The starting design was a 94-residue helical minibinder against a bacterial cupin domain-containing protein. Every structure and outcome here came from prediction, not measurement, and real binding may differ.

Target sequence: MDWLQRLADTTKALPAAPGRPWREVMRHGSMYAGLYAPRGVDDQNPHEKDELYVVVAGRARFRRAEETRDVTIGDMLFVPAGMEHRFEAMSDDFAVWAVFWGAPGGEG

Starting binder sequence: GKLSLDEFLEELKKAYEKYKDSEDKEDFKEFKKEVKELAKRVGDDNVESIFDMYFGAVPKNPEARRKTMEKVLKRLKAEYEYLKAEEEAKKAAQ

Predicted complex (target, then binder):
């Protein structure tokens, strides 16, 4: 695994096939990270691990539990393990780095 | 041992067919366990993280459990198709 991951390289790997919004690029211990670029409907489920997103392209509306907020390039978002969330109204170029870490169920 | 991509897809379909109509929450947990082992045996990091992204808490509703199984199958099948296309592209370039 290369310790430096370039956004442009990872972005090229994602659009190659329909229904593939996710490309993992790093893994170490409990942590893994990748590029997530959902299109149309973001159908993700709650995850077992705590998660951090960093918006790297475009814009979206982010729904987290009962809250909804607009997000754009540079924004950093936290989602605790088990919490319902998804991106909505995504721009055509929307993408986030996503980092997952920790034990199943979160840090507590 | 490791699974080939074709073996992975075949075993994934078998697991889905085995459990898709069950209303028993414990059968969903068995499906999750079986698919997790299949994903590990493929040895592809993206296949493993796809599994992790779609298998969080066990849904309480049987229909939600069925929909989760369908989402996992859909995403893992799409990854299989991508990886097969990559293999074919490498052969054509040699």
């Amino acid at each position: 695994m290369d310790w430096l991951q370039r956004l442009a390289d990872t972005t090229k790997a994602l659009p190659a096939a329909p229904g593939r919004p996710w490309r993992e690029v790093m893994r170490h211990g409990s942590m893994y990270a990748g590029l997530y670029a959902p299109r149309g409907v973001d159908d993700q489920n709650p995850h077992e691990k705590d998660e951090l997103y960093v918006v790297v392209a475009g814009r979206a509306r982010f729904r987290r539990a009962e809250e909804t907020r607009d997000v754009t390039i540079g924004d950093m978002l936290f989602v605790p393990a088990g919490m319902e969330h998804r991106f909505e109204a995504m721009s055509d170029d929307f993408a986030v780095w996503a980092v997952f870490w920790g034990a199943p169920g979160g840090e507590g | 041992g490791k699974l080939s991509l074709d073996e992975f897809l075949e075993e994934l379909k078998k697991a889905y067919e085995k459990y898709k109509d069950s209303e028993d929450k414990e059968d969903f947990k068995e499906f999750k366990k079986e698919v997790k082992e299949l994903a590990k045996r493929v040895g592809d990091d993206n296949v493993e993280s796809i599994f992790d992204m779609y298998f969080g808490a066990v849904p309480k509703n049987p229909e939600a459990r069925r929909k989760t199984m369908e989402k996992v199958l859909k995403r893992l099948k799409a990854e299989y198709e991508y990886l097969k296309a990559e293999e074919e592209a490498k052969k054509a370039a040699q």

Binder helix 3 lay against the target's strands, with Ser49 hydrogen-bonding to target Trp22 and Glu24, and Met53 resting on target Trp22 and Tyr36. Tyr54, along with Thr68 and Lys71 of helix 4, met the target loop bearing Asp43 and Asn45. Further along helix 4, Glu79 and Tyr82 reached target Arg20, while Lys32 of helix 2 paired with target Glu48.

Below, residues belong to the binder unless marked as the target's. Each round was made from, and compared with, the best design so far, called the reference.

## Round 1: position 57

With valine in place of Ala57, the binder was predicted to bind the target more readily. Alanine, in the loop after helix 3, had made no lasting contact. Valine reached target Pro46, and its larger nonpolar surface probably suited the proline ring. This design became the reference.

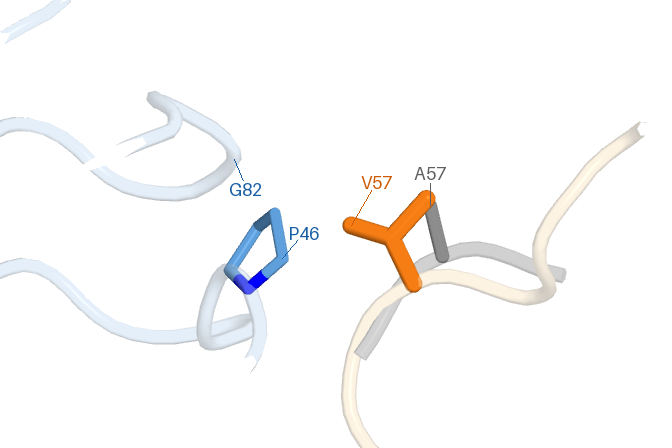
Valine in place of Ala57 near target Pro46 and Gly82, with the old side chain gray, the new one orange and target residues blue. Throughout, dashed lines are the polar contacts of just the one model drawn; the text goes by what most predictions agree on, which may be fewer bonds.

## Round 2: position 25

As a result of glutamate in place of Lys25, predicted affinity stayed about level. Neither side chain engaged the target from this helix 2 position, which may explain why reversing the charge mattered so little. The reference was unchanged.

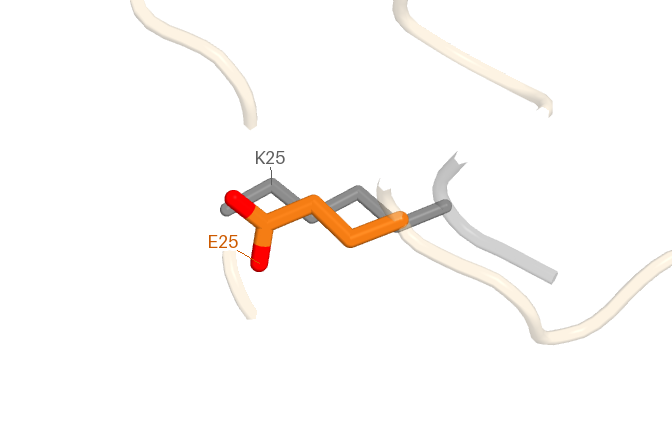
Glutamate in place of Lys25, with no target residue close enough to show.

## Round 3: position 45

Asparagine in place of Asp45: a probable improvement in modelled binding. The aspartate in helix 3 had sat close to target Glu24, negative against negative. Asparagine, similar in size but neutral, settled against that glutamate, presumably relieving the repulsion. It was carried forward.

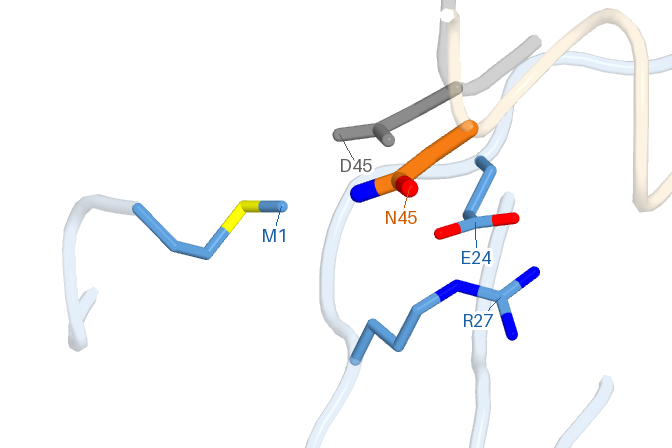
Asparagine in place of Asp45, with target Met1, Glu24 and Arg27.

## Round 4: positions 51, 72 and 79

When leucine in place of Phe51, alanine in place of Val72 and histidine in place of Glu79 were introduced, the predicted verdict was improvement. Positions 51 and 72, in helices 3 and 4, made no steady target contact before or after. His79 replaced a salt bridge to target Arg20 with a hydrogen bond, and Lys36 gained a salt bridge to target Glu48. No single substitution could be credited, and all three were kept.

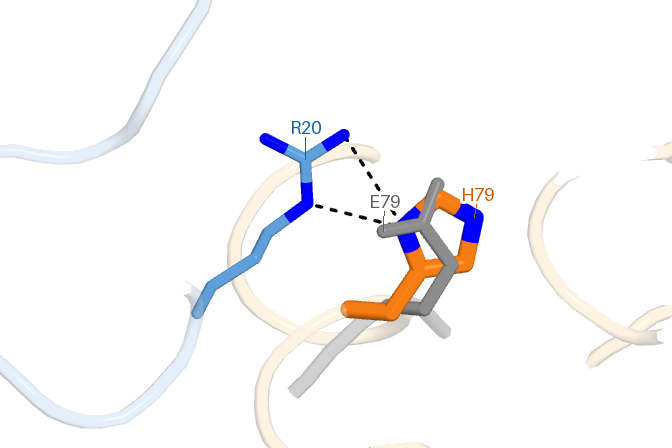
Histidine in place of Glu79, with target Arg20.

## Round 5: positions 44 and 54

Given asparagine in place of Asp44 and isoleucine in place of Tyr54, the binder was expected to bind less readily. Loop position 44 stayed clear of the target. Isoleucine kept the backbone hydrogen bond to target Asn45 but lost tyrosine's contacts with target Asp43 and Gln44. The salt bridges to target Glu48 also disappeared. The cause was unresolved, and the pair was dropped.

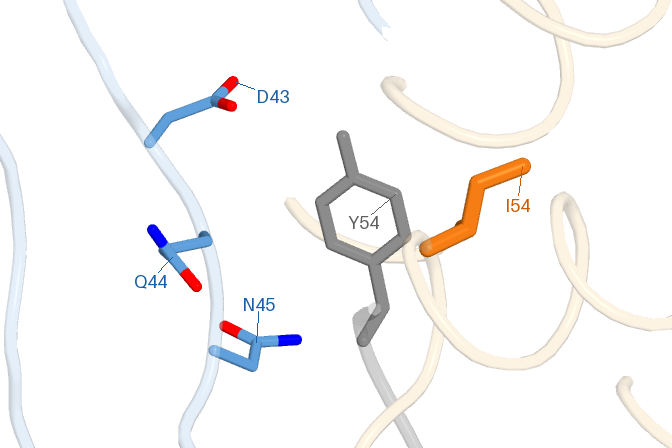
Isoleucine in place of Tyr54, with target Asp43, Gln44 and Asn45.

## Round 6: positions 37 and 47

With aspartate in place of Glu37 and leucine in place of Val47, computed affinity decreased. Neither position, in helices 2 and 3, held a target contact in either form. Lys36 lost its salt bridge to target Glu48, hinting at an indirect effect. Neither substitution was kept.

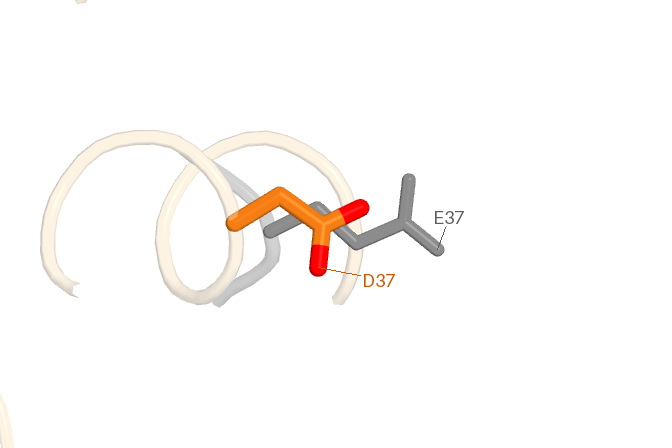
Aspartate in place of Glu37, with no target residue in range.

## Round 7: positions 48 and 79

Alanine in place of Glu48 and glutamine in place of His79: a large predicted impairment. Position 48, in helix 3, only grazed target Arg27 with either side chain. Glutamine lost histidine's hydrogen bond to target Arg20, and Asp52 lost one to target Tyr32. This round could not apportion the damage, and the reference stood.

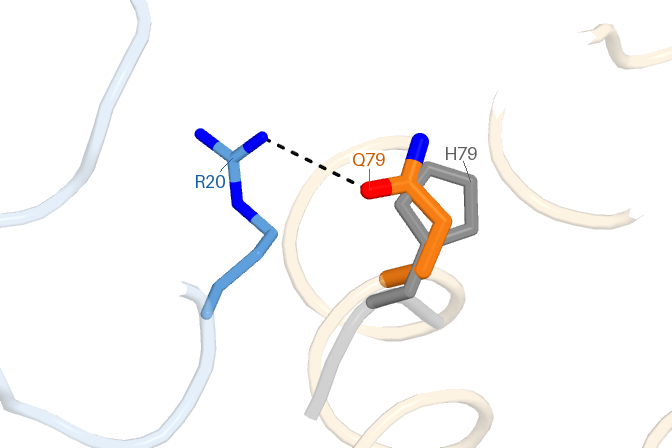
Glutamine in place of His79, with target Arg20.

## Round 8: position 71

When leucine in place of Lys71 was introduced, the computed verdict was impairment. Lysine had hydrogen-bonded to target Asn45 and the backbone of target Asp43. Leucine still touched Asp43, but its side chain cannot donate hydrogen bonds, a likely drawback against this polar loop. Lysine stayed.

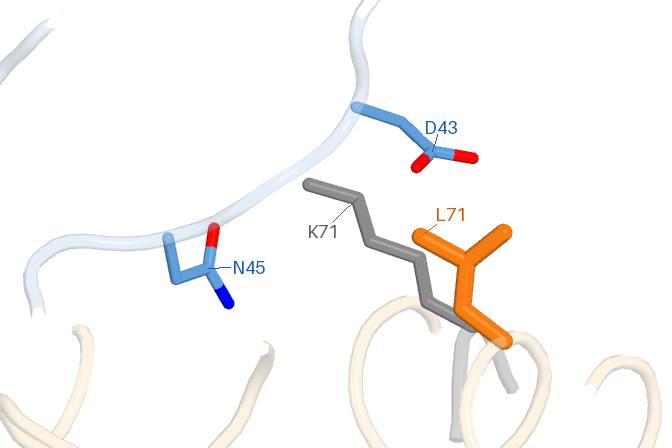
Leucine in place of Lys71, with target Asp43 and Asn45.

## Round 9: positions 37, 55 and 70

Carrying aspartate in place of Glu37, methionine in place of Phe55 and lysine in place of Glu70, the binder was predicted to bind far less readily. Only Phe55, in the loop after helix 3, had even brushed the target, at its Glu48, and methionine lost that touch. Tyr54 also lost its hydrogen bond to target Asp43. These changes did not clearly explain so large a fall. All three were discarded.

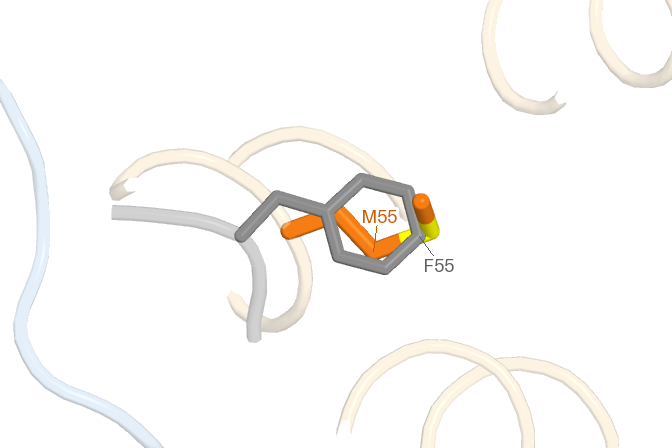
Methionine in place of Phe55, with no target residue near enough to draw.

## Round 10: positions 9, 58 and 64

As a result of tyrosine in place of Leu9, leucine in place of Val58 and glutamate in place of Ala64, expected affinity decreased. None of these positions, in helix 1, the loop and helix 4, engaged the target. Nearby Val57 gained a backbone hydrogen bond to target Pro46 but left target Gly82, suggesting a shifted loop. The reference remained.

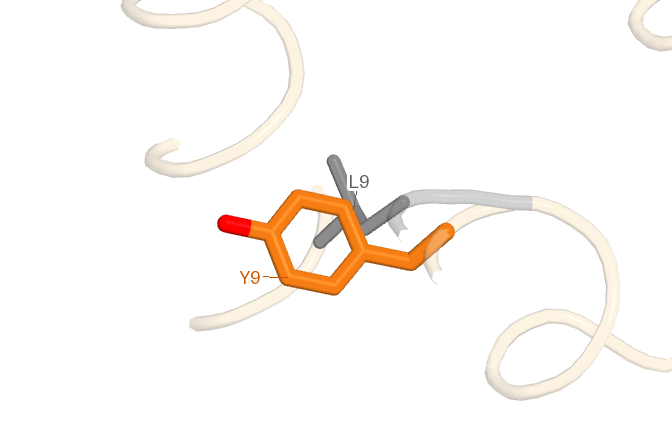
Tyrosine in place of Leu9, with no target residue close by.

## Round 11: position 48

Alanine in place of Glu48, alone: a large impairment in modelled binding. Both side chains merely skimmed target Arg27, so direct contacts explained little, though Lys36 again lost its salt bridge to target Glu48. This substitution could have accounted for round 7 without any harm from Gln79. It was set aside.

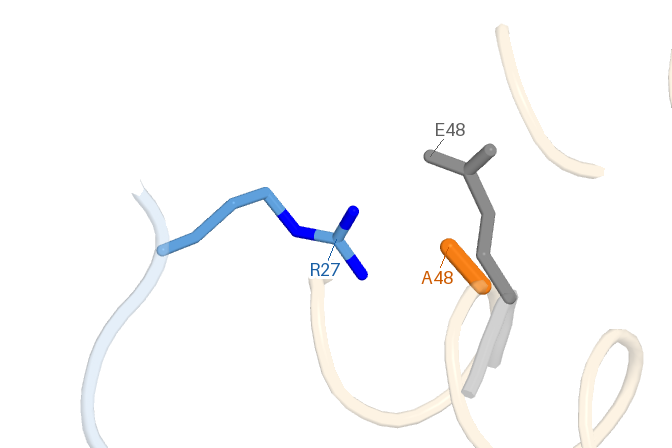
Alanine in place of Glu48, with target Arg27.

## Round 12: positions 48 and 54

When alanine in place of Glu48 and isoleucine in place of Tyr54 were introduced together, the predicted verdict was improvement. Ala48 had no steady contact, and Ile54 kept just the backbone hydrogen bond to target Asn45. Asp52 now formed a salt bridge with target Arg27, although it also neared the like charge of target Glu24.

Each substitution had previously appeared only in poorer designs, so their effects seemed interdependent, perhaps through a reseating of helix 3. This design became the reference.

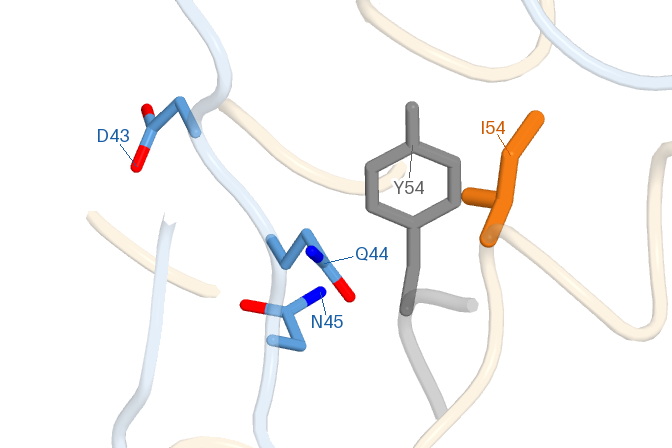
Isoleucine in place of Tyr54, with target Asp43, Gln44 and Asn45.

## Round 13: positions 49 and 71

With glutamate in place of Ser49 and glutamate in place of Lys71, the binder was expected to bind far less readily, and no reliable bound arrangement emerged. Ser49 had hydrogen-bonded to target Trp22 and Glu24, and Lys71 to the backbone of target Asp43. Both substitutions put negative charge where acidic target residues lay, so either might have been responsible. Both were rejected.

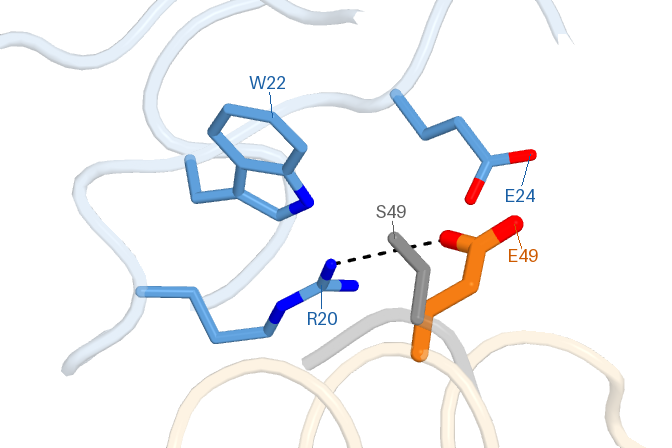
Glutamate in place of Ser49, with target Arg20, Trp22 and Glu24.

## Round 14: position 57

As a result of glycine in place of Val57, predicted affinity fell sharply. Valine had rested against target Pro46 and Glu48 and shared a backbone hydrogen bond with the proline. Glycine kept none of this and may also have loosened the loop. As in round 1, the larger nonpolar residue was favored, and valine stayed.

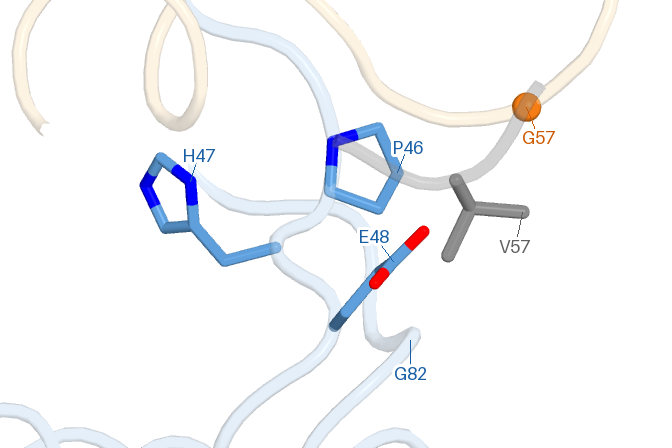
Glycine in place of Val57, with target Pro46, His47, Glu48 and Gly82.

## Round 15: positions 54 and 77

Tyrosine in place of Ile54 and glutamate in place of Lys77: a large computed impairment. Tyrosine regained its hydrogen bond to target Asp43, but Asp52 lost target Arg27 and Met53 left target Phe100. Position 77, in helix 4, stayed out of contact. The result echoed round 11, which also combined Tyr54 with Ala48, though Glu77 may have contributed. The reference held.

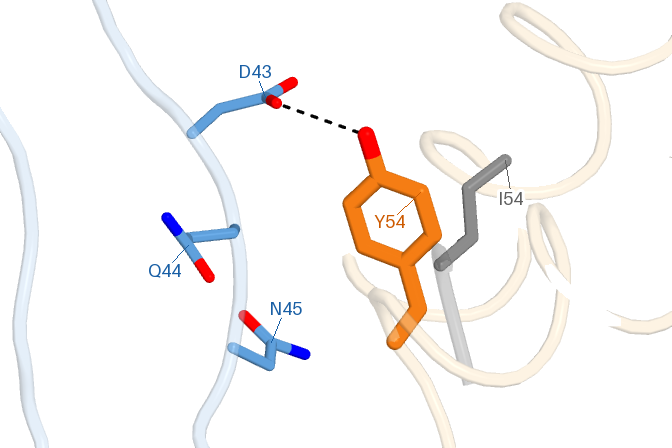
Tyrosine in place of Ile54, with target Asp43, Gln44 and Asn45.

## Round 16: position 73

When phenylalanine in place of Leu73 was introduced, the predicted verdict was severe impairment, and the binder could not be placed on the target with confidence. Leu73 had made no steady target contact. The bulkier ring may have disturbed how helix 4 fitted within the binder. Leucine was retained.

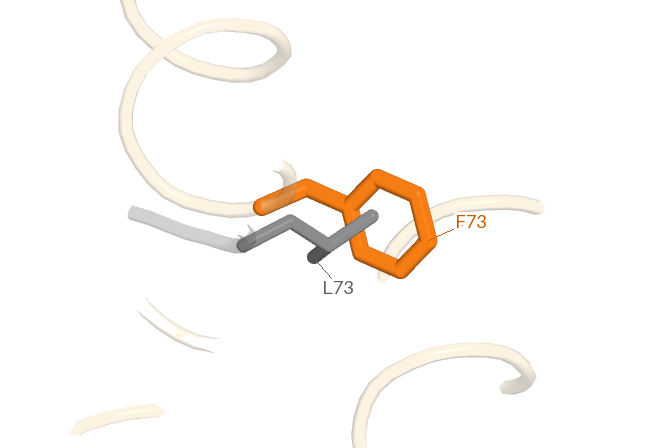
Phenylalanine in place of Leu73, with no target residue in range.

## Round 17: position 58

With leucine in place of Val58, the binder was modelled as binding less readily. Neither residue engaged the target, but neighboring Val57 slipped off target Glu48 and Asp52 lost target Arg27. The longer side chain possibly displaced the loop, as it may have in round 10. It was not kept.

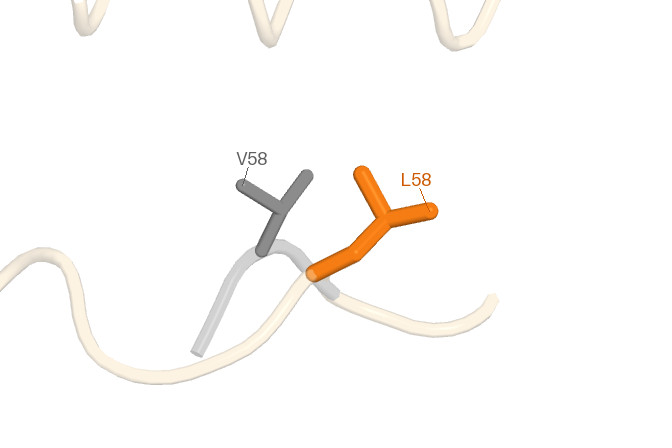
Leucine in place of Val58, with no target residue close enough to show.

## Round 18: position 82

As a result of glutamate in place of Tyr82, expected affinity dropped steeply. Glutamate still lay against target Pro15 and Arg20, but no salt bridge appeared, and Asp52 and Met53 lost target Arg27 and Phe100, respectively. A broad aromatic face probably suited the proline and arginine better than a carboxylate did. Tyrosine stayed.

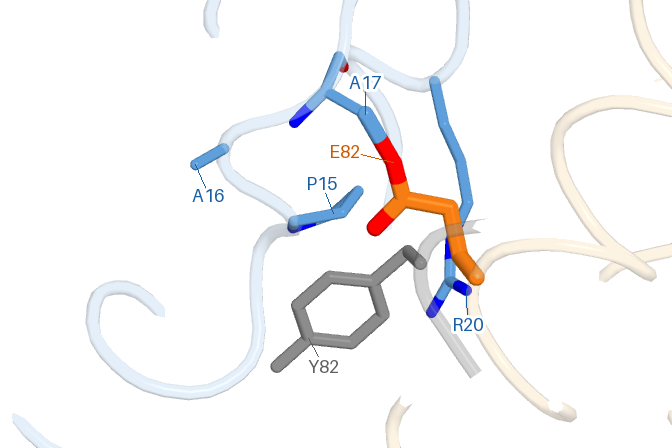
Glutamate in place of Tyr82, with target Pro15, Ala16, Ala17 and Arg20.

## The final design and what the target favored

The best design was that of round 12, with a confidently modelled interface and far better predicted binding than the start. Its new residues were Asn45, Ala48, Leu51, Ile54, Val57, Ala72 and His79.

Final binder sequence: GKLSLDEFLEELKKAYEKYKDSEDKEDFKEFKKEVKELAKRVGDNNVASILDMIFGVVPKNPEARRKTMEKALKRLKAHYEYLKAEEEAKKAAQ

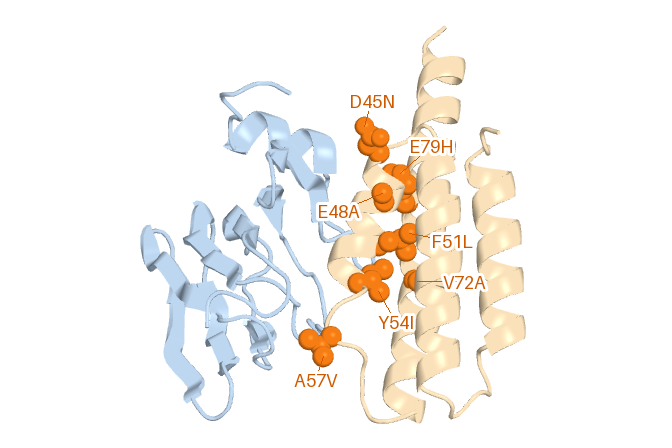
The final complex, target pale blue and binder pale orange, with side chains that differ from the start as orange spheres.

The predictions favored nonpolar valine at 57 against target Pro46, aromatic tyrosine at 82 against target Pro15 and Arg20, and a hydrogen-bond donor, lysine, at 71 by target Asp43. Near target Glu24, they preferred neutral asparagine at 45 and retained the small, polar Ser49. Ala48 and Ile54 were favored as a pair, with Asp52 reaching target Arg27.

Other contacts went untested by substitution: Met53 on target Trp22, Tyr36 and Phe100, Thr68 at target Asn45, Lys32 at target Glu48, and Arg75 and Ala78 along the target loop from Gly19 to Pro21.

The predictions argued against glycine at 57, leucine at 71, glutamate at 82, glutamates together at 49 and 71, and Ala48 combined with Tyr54. They also disfavored the larger Leu58 and Phe73, although neither position had directly engaged the target.